# Shaping a nanobody around a tryptophan

A tryptophan on a helix is the landmark of this site on a nucleotidyltransferase domain-containing protein from Bacillota. Near it lie leucine, proline and phenylalanine side chains, along with a strand bearing both acidic and basic residues. The binder is a nanobody, numbered, like the target, sequentially along its chain. All structures and binding outcomes here are computational estimates, and none has been measured.

Target sequence: MNDNMIQELLYGLNTIYGTVLLQVILYGSVARNTNTSESDIDIAVILDTINTKDYEEPLLDFIVDMNLKYDRVFSIIDIKVSDFIKWENTLPFFKNVKKDGVVLWKAA

Starting nanobody: QVQLVESGGGLVQAGDSLRLSCAASGRTSSIELMAWFRQAPGKEREFVAAIIWDDGSTYYADSVRGRFTISKDNAKNTVNLRMNSLKSEDTAIYYCAAVTSDGSFGASDDEGDFYWGQGTQVTVSS

The predicted pose of the binder on its target:
Amino acid sequence: MNDNMIQELLYGLNTIYGTVLLQVILYGSVARNTNTSESDIDIAVILDTINTKDYEEPLLDFIVDMNLKYDRVFSIIDIKVSDFIKWENTLPFFKNVKKDGVVLWKAA
Amino acid sequence: QVQLVESGGGLVQAGDSLRLSCAASGRTSSIELMAWFRQAPGKEREFVAAIIWDDGSTYYADSVRGRFTISKDNAKNTVNLRMNSLKSEDTAIYYCAAVTSDGSFGASDDEGDFYWGQGTQVTVSS
């Protein structure tokens, strides 16, 4: 991932989520440096909210725009912070984010 | 403690759909999460899907996202896995699993976090 891509990703996610956005975490093969040029870009978005459905449609639109602009496949999943904390040692997906994740952005 | 019984496995052809069910009994009011795992011959058991019991949030392995749907029936303490567009790679024993508020202090070989069912075989022929 290059700096322009990261900056646009973070700007878009901050626009979508605003003050509920806590962290943006890169994970998967790109974060492990085991990726190919065709690998998906796996992003976990940690949110301080009880309802992620409000963000579903703008997130999907953003993913489509990023995929088209960069000719890549962004796989972005938003996770409630309460679920991430509670299940971080239980669900393999959350364990992988915790283990291999690279924090791209964190709220103050 | 909780007991889990899977059903709905069988032999199908590639491209078919199949629906698995898992019924929970015992101290079912303590269930916080239910999940499906699978184990293909010669491979490690792998996560398939999970549902958080209180709010219905779902999480999927990348290999099944878009094809499989996990859902729950609170009245029956049942979790279902609808599997569409099945592939030969989906052939495995599918295990239901649960996490409870009392903690899963079981004799499981894999993780002490889960109660496990006995599994149901799914075979996808090409």

At the outset, the nanobody's Glu32, Leu33, Ile52 and Val99 gather around the target's Trp87, while its framework residues Phe37 and Phe47 rest against the target's Pro92. Its CDR2 loop faces the target's Ile79, Lys80, Asp83 and Phe94. Each variant is made from, and compared with, the working design, meaning the best so far.

## Ser57→Lys

Replacing Ser57 in CDR2 with lysine is predicted to be beneficial. The serine hydrogen-bonds to the target's Lys80. The longer lysine lies against that residue and reaches the target's Asp78, forming a salt bridge and a backbone hydrogen bond. The binder's Asp55 also ceases to sit near the target's like-charged Asp83. The new charge pairing probably accounts for the gain, and Lys57 joins the working design.

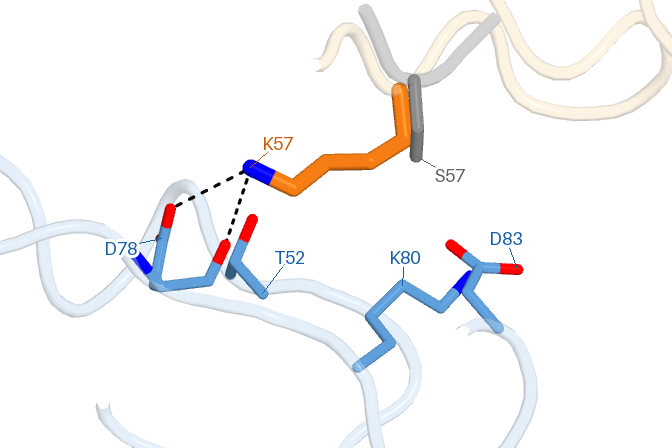
Ser57→Lys beside the target's Asp78, Lys80 and Asp83, with the old side chain gray, the new one orange and target residues blue. Here and below, any dashes link polar atoms that lie close in one sampled model; only those that persist from model to model count as bonds in the text.

## Glu32→Lys and Ile52→Arg

With lysine at CDR1 position 32 and arginine at CDR2 position 52, predicted affinity falls sharply. Glu32 pairs with the target's Lys86, and both original residues touch its Trp87. The variant cannot be placed reliably on the target. Repulsion from Lys86 and a charge in place of nonpolar packing are both plausible causes, but their effects cannot be separated.

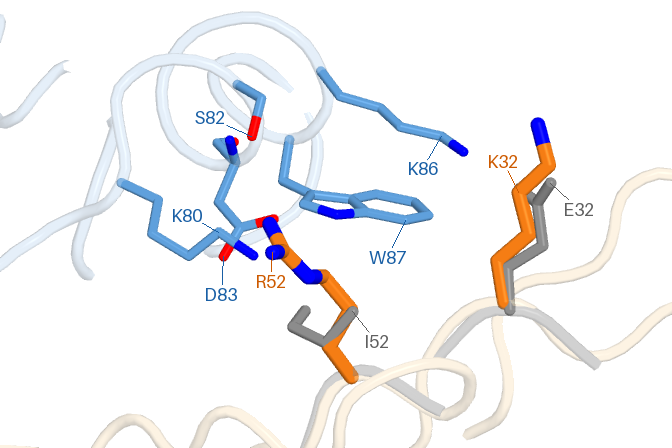
Glu32→Lys and Ile52→Arg laid onto the earlier design's pose, near the target's Asp83, Lys86 and Trp87.

## Ile52→Val and Phe114→His

This pair, in CDR2 and CDR3 respectively, is expected to reduce affinity. Valine, a carbon shorter than isoleucine, only grazes the target's Trp87, and histidine scarcely reaches the target's Thr90, against which Phe114 sits. The binder's Ala50 also loses the target's Leu91. Although Lys57 and Tyr59 of the binder gain contacts, the looser packing seems to outweigh them.

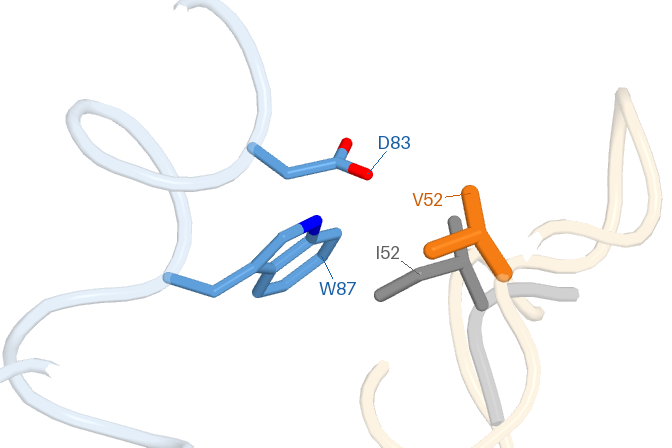
Ile52→Val beside the target's Asp83 and Trp87.

## Leu33→Phe and Gly106→Gln

The variant with Phe33 in CDR1 and Gln106 in CDR3 is expected to be a much stronger binder. Leu33 touches the target's Trp87 and Leu91, and the broader phenyl ring extends to Thr90 as well. The nanobody shifts, so that its Tyr59 gives up hydrogen bonds to the target's Asp83 and Lys80 backbone and settles against Ile77 and Phe93.

Position 106 has no lasting target contact with either residue. The ring is therefore the likelier cause, though this variant alone cannot establish that. Both substitutions enter the working design.

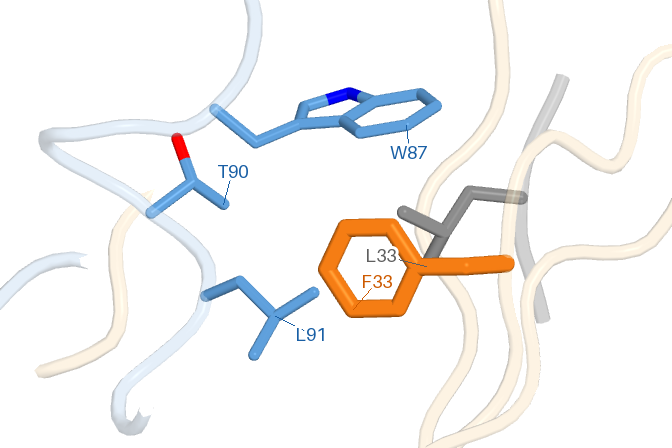
Leu33→Phe beside the target's Trp87, Thr90 and Leu91.

## Lys57→Thr

Threonine at position 57 comes out far behind in the prediction. It is short and uncharged, so it cannot reproduce the lysine's salt bridge to the target's Asp78. No dependable binding arrangement emerges, which suggests that this link helps hold CDR2 in place.

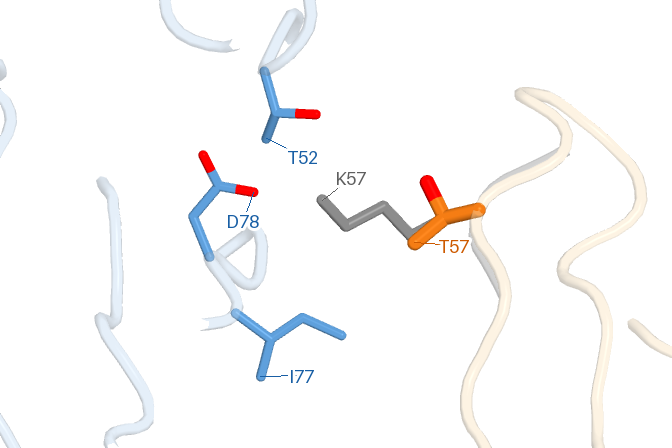
Lys57→Thr laid onto the earlier design's pose, near the target's Thr52, Ile77 and Asp78.

## Lys57→Ser

Restoring the original serine is predicted to be strongly deleterious. The charge that pairs with the target's Asp78 is again removed, and the nanobody's placement becomes uncertain. Serine supported a defined complex in the starting design, so the shifted arrangement may depend more heavily on the lysine.

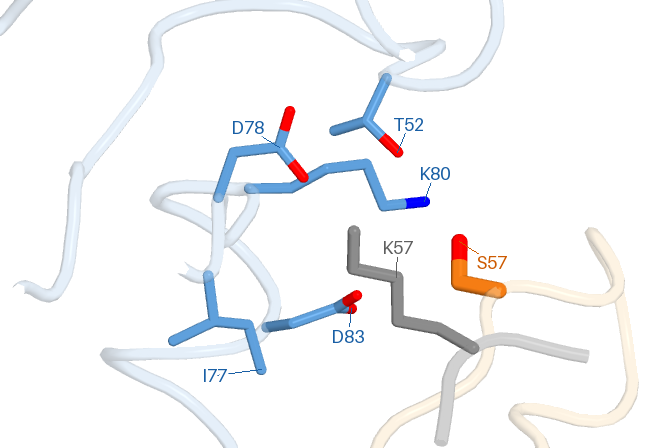
Lys57→Ser near the target's Ile77, Asp78 and Lys80.

## Tyr59→Phe

Predicted affinity falls steeply when Tyr59 in CDR2 becomes phenylalanine. Only a hydroxyl is removed, and the ring keeps its contacts with the target's Ile77, Phe93 and Phe94 while adding Ile79. Because Tyr59 shows no hydrogen bond to the target in the working design, the contacts do not explain the loss. Even a conservative substitution needs checking.

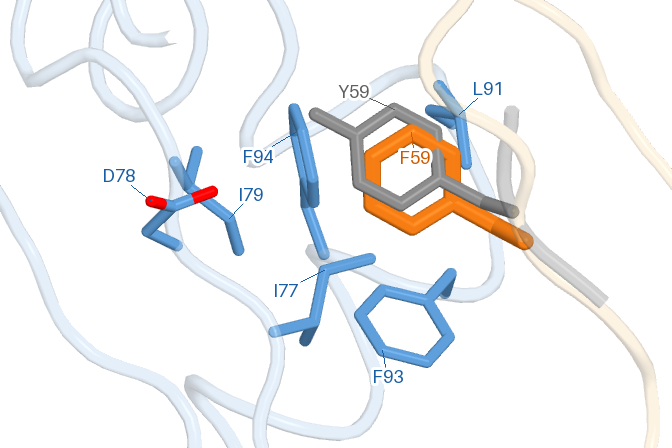
Tyr59→Phe among the target's Ile77, Ile79, Phe93 and Phe94.

## Phe33→Leu and Asp55→Glu

Leucine at position 33, combined with glutamate at CDR2 position 55, is expected to give a much weaker binder. Glu55 behaves like the aspartate, pairing with the target's Lys80 while lying near the like-charged Asp83. Leu33, however, loses the target's Thr90. The binder's Tyr59 leaves the target's Ile77 and Phe93 for Asp83, and a salt bridge between framework Arg65 and the target's Asp40 disappears. These changes point toward the missing ring, without clearing Glu55.

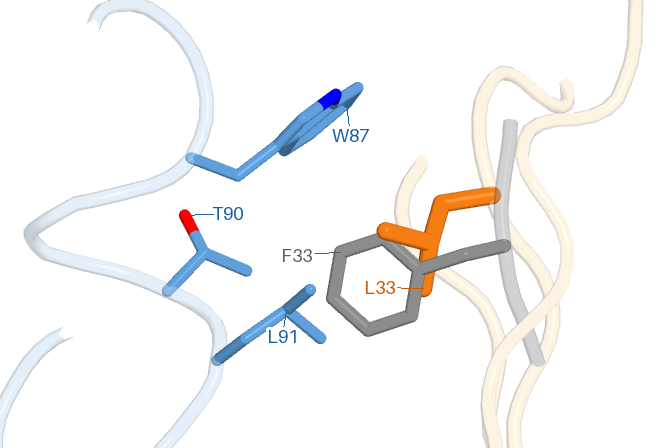
Phe33→Leu beside the target's Trp87, Thr90 and Leu91.

## Tyr59→Met

Methionine at position 59 is expected to reduce affinity greatly. The tyrosine offers a flat, rigid face to the target's Ile77, Phe93 and Phe94, whereas methionine is narrow and flexible. The variant has no well-defined position on the target, suggesting that nonpolar character alone is insufficient here.

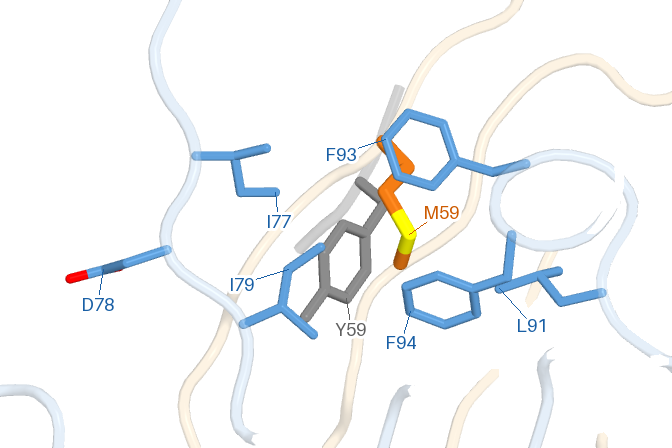
Tyr59→Met near the target's Ile77, Phe93 and Phe94.

## Phe33→Met

With methionine at position 33, the nanobody comes out far behind in the prediction. Like leucine, it touches the target's Trp87 and Leu91 but misses Thr90, and the binder's Tyr59 again loses the target's Ile77 and Phe93. Gln106 is still present, so this single substitution shows that the phenylalanine matters in its own right. Its ring may both fill the space and help set the nanobody's orientation.

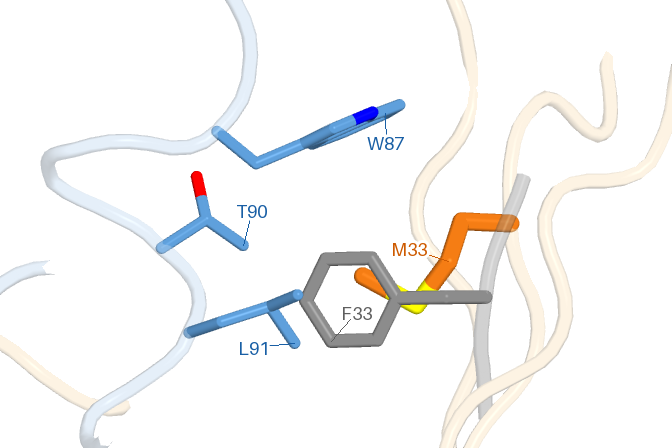
Phe33→Met beside the target's Trp87, Thr90 and Leu91.

## Ala50→Pro and Tyr59→Arg

Together, these CDR2 substitutions are predicted to be highly deleterious. Ala50 fits against the target's Leu91, and Tyr59 against its Ile77, Phe93 and Phe94, but the variant yields no trustworthy complex. Proline could distort the nanobody's strand, while arginine brings a charge to a nonpolar patch. Either might be responsible.

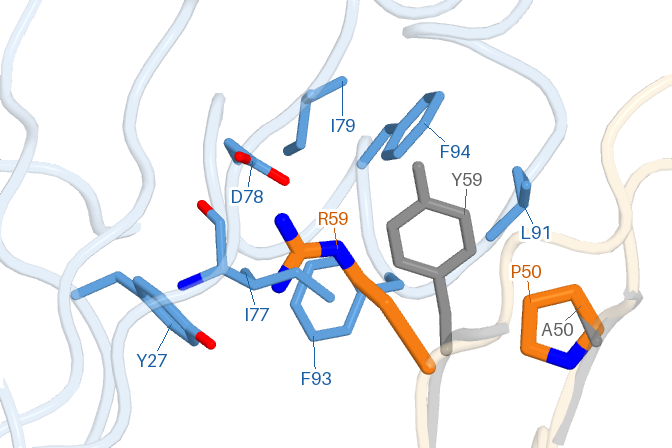
Ala50→Pro and Tyr59→Arg laid onto the earlier design's pose, near the target's Ile77, Leu91, Phe93 and Phe94.

## Phe33→Leu and Lys57→Ser

Predicted affinity falls a long way when both positions revert to their starting residues. Leu33 loses the target's Thr90, and Ser57 hydrogen-bonds to the target's Lys80 instead of pairing with Asp78. The nanobody shifts, returning its Tyr59 to the target's Asp83. This sequence differs from the start only by Gln106, which apparently cannot sustain the working design's arrangement alone.

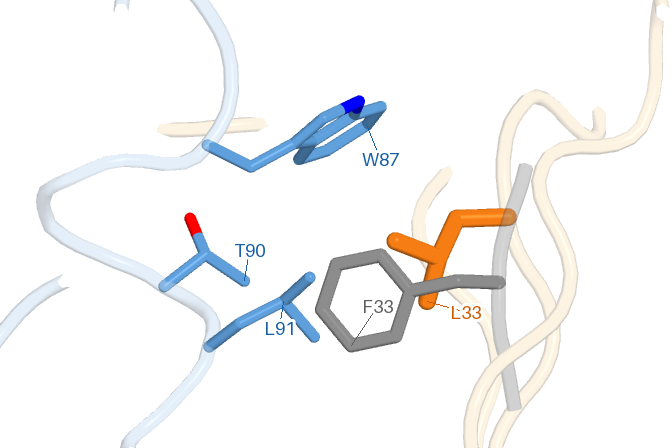
Phe33→Leu, made here with Lys57→Ser, beside the target's Trp87, Thr90 and Leu91.

## Glu111→Leu

Exchanging Glu111 in CDR3 for leucine is predicted to be neutral. Neither side chain keeps in contact with the target, which probably explains why so large a change in chemistry matters so little. The working design retains glutamate.

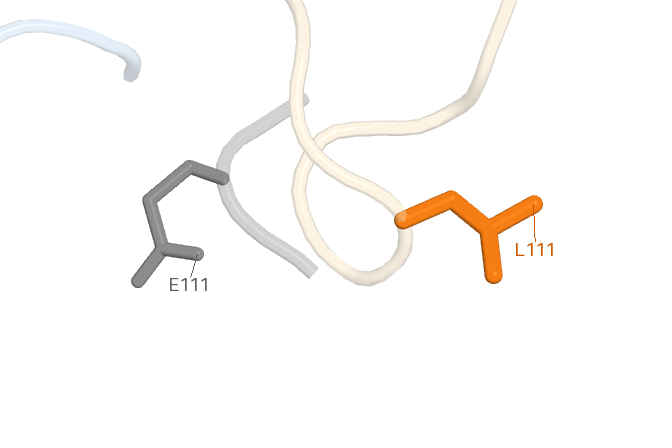
Glu111→Leu, with the old binder laid onto the new pose and no target residue close enough to draw.

## Phe33→Trp

Tryptophan at position 33 is expected to make a far weaker binder. Phenylalanine fits against the target's Trp87, Thr90 and Leu91, but with the larger indole no convincing placement is found. The space may be too tight for it. Taken with leucine and methionine, this suggests a preference for a ring of a particular size.

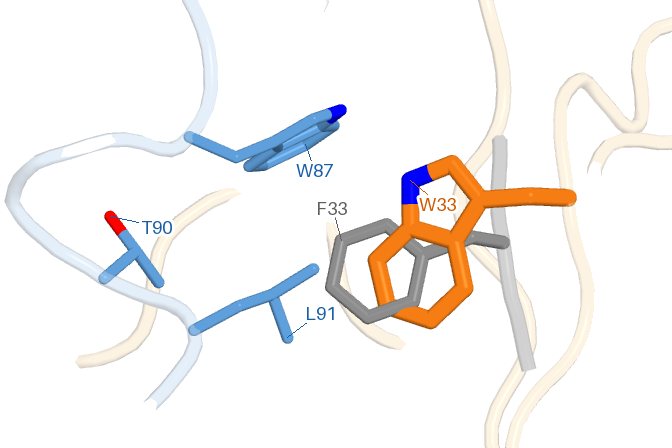
Phe33→Trp near the target's Trp87, Thr90 and Leu91.

## Tyr59→Ala

Cutting Tyr59 back to alanine is predicted to be severely deleterious. A methyl group cannot cover the target's Ile77, Phe93 and Phe94, and the modelled complex becomes unreliable. Among the residues tried here, only tyrosine and phenylalanine preserve a defined placement, so the ring probably helps seat the nanobody.

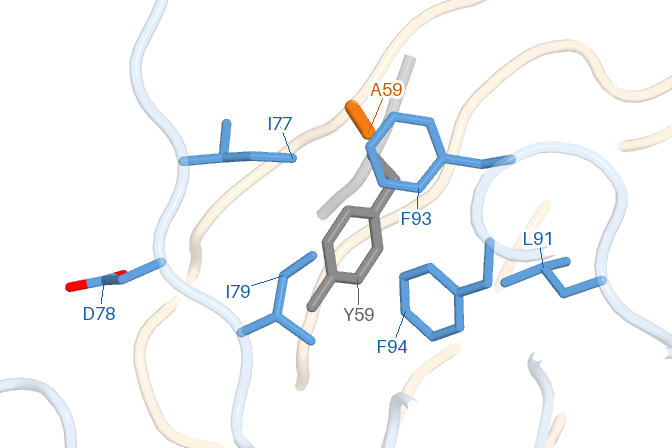
Tyr59→Ala near the target's Ile77, Phe93 and Phe94.

## Gly103→Leu and Phe114→Tyr

These two CDR3 substitutions are expected to enhance affinity. Tyr114 keeps the ring against the target's Thr90 and adds a hydrogen bond to that residue's backbone, while the binder's Phe47 gains contact with the target's Leu91. Position 103 makes no persistent target contact before or after. The new hydrogen bond is the more direct explanation, although an effect of Leu103 on the loop cannot be excluded. Both are kept.

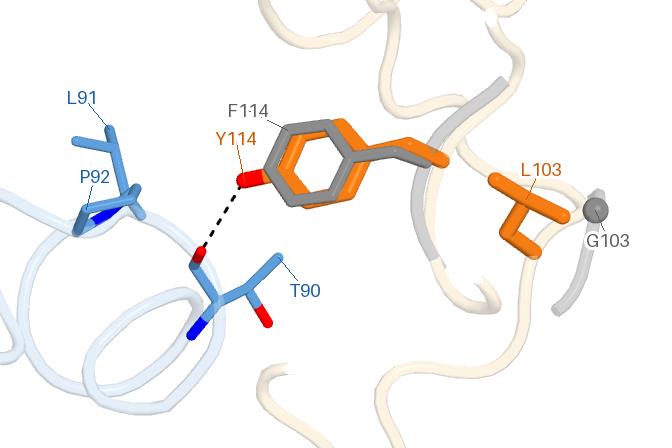
Phe114→Tyr and Gly103→Leu, with the target's Thr90, Leu91 and Pro92.

## The resulting design

The best design overall carries Leu33→Phe, Ser57→Lys, Gly103→Leu, Gly106→Gln and Phe114→Tyr. Its interface is modelled with confidence, and it is expected to be a much stronger binder than the starting nanobody.

Final sequence: QVQLVESGGGLVQAGDSLRLSCAASGRTSSIEFMAWFRQAPGKEREFVAAIIWDDGKTYYADSVRGRFTISKDNAKNTVNLRMNSLKSEDTAIYYCAAVTSDLSFQASDDEGDYYWGQGTQVTVSS

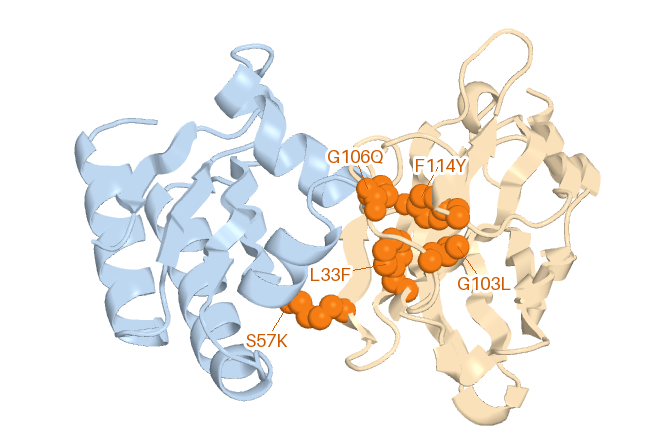
The final complex, with the target pale blue, the binder pale orange and side chains that differ from the start as orange spheres.

## What this target asks of a binder

The predictions favor close-fitting rings on the target's nonpolar patches. Binder position 33 does best with phenylalanine, spanning the target's Trp87, Thr90 and Leu91. Position 59 does best with tyrosine, against the target's Ile77, Ile79, Phe93 and Phe94. At position 114, tyrosine offers both packing and a backbone hydrogen bond to the target's Thr90, though it was tried only with Leu103. The binder's Phe37, Phe47, Ala50 and Ile52 complete the nonpolar surface.

Around these, the predictions favor complementary charges, most clearly a long, positive side chain at position 57 for the target's Asp78. The binder's Glu32 and Asp55 pair with the target's Lys86 and Lys80, and its Arg65 with Asp40 and Asp42, though none was varied alone.

The predictions disfavor short, neutral residues at 57, aliphatic chains or tryptophan at 33, and every replacement tried for Tyr59, even phenylalanine. They also argue against pairing positive charges at 32 and 52, or shrinking 52 and 114 together.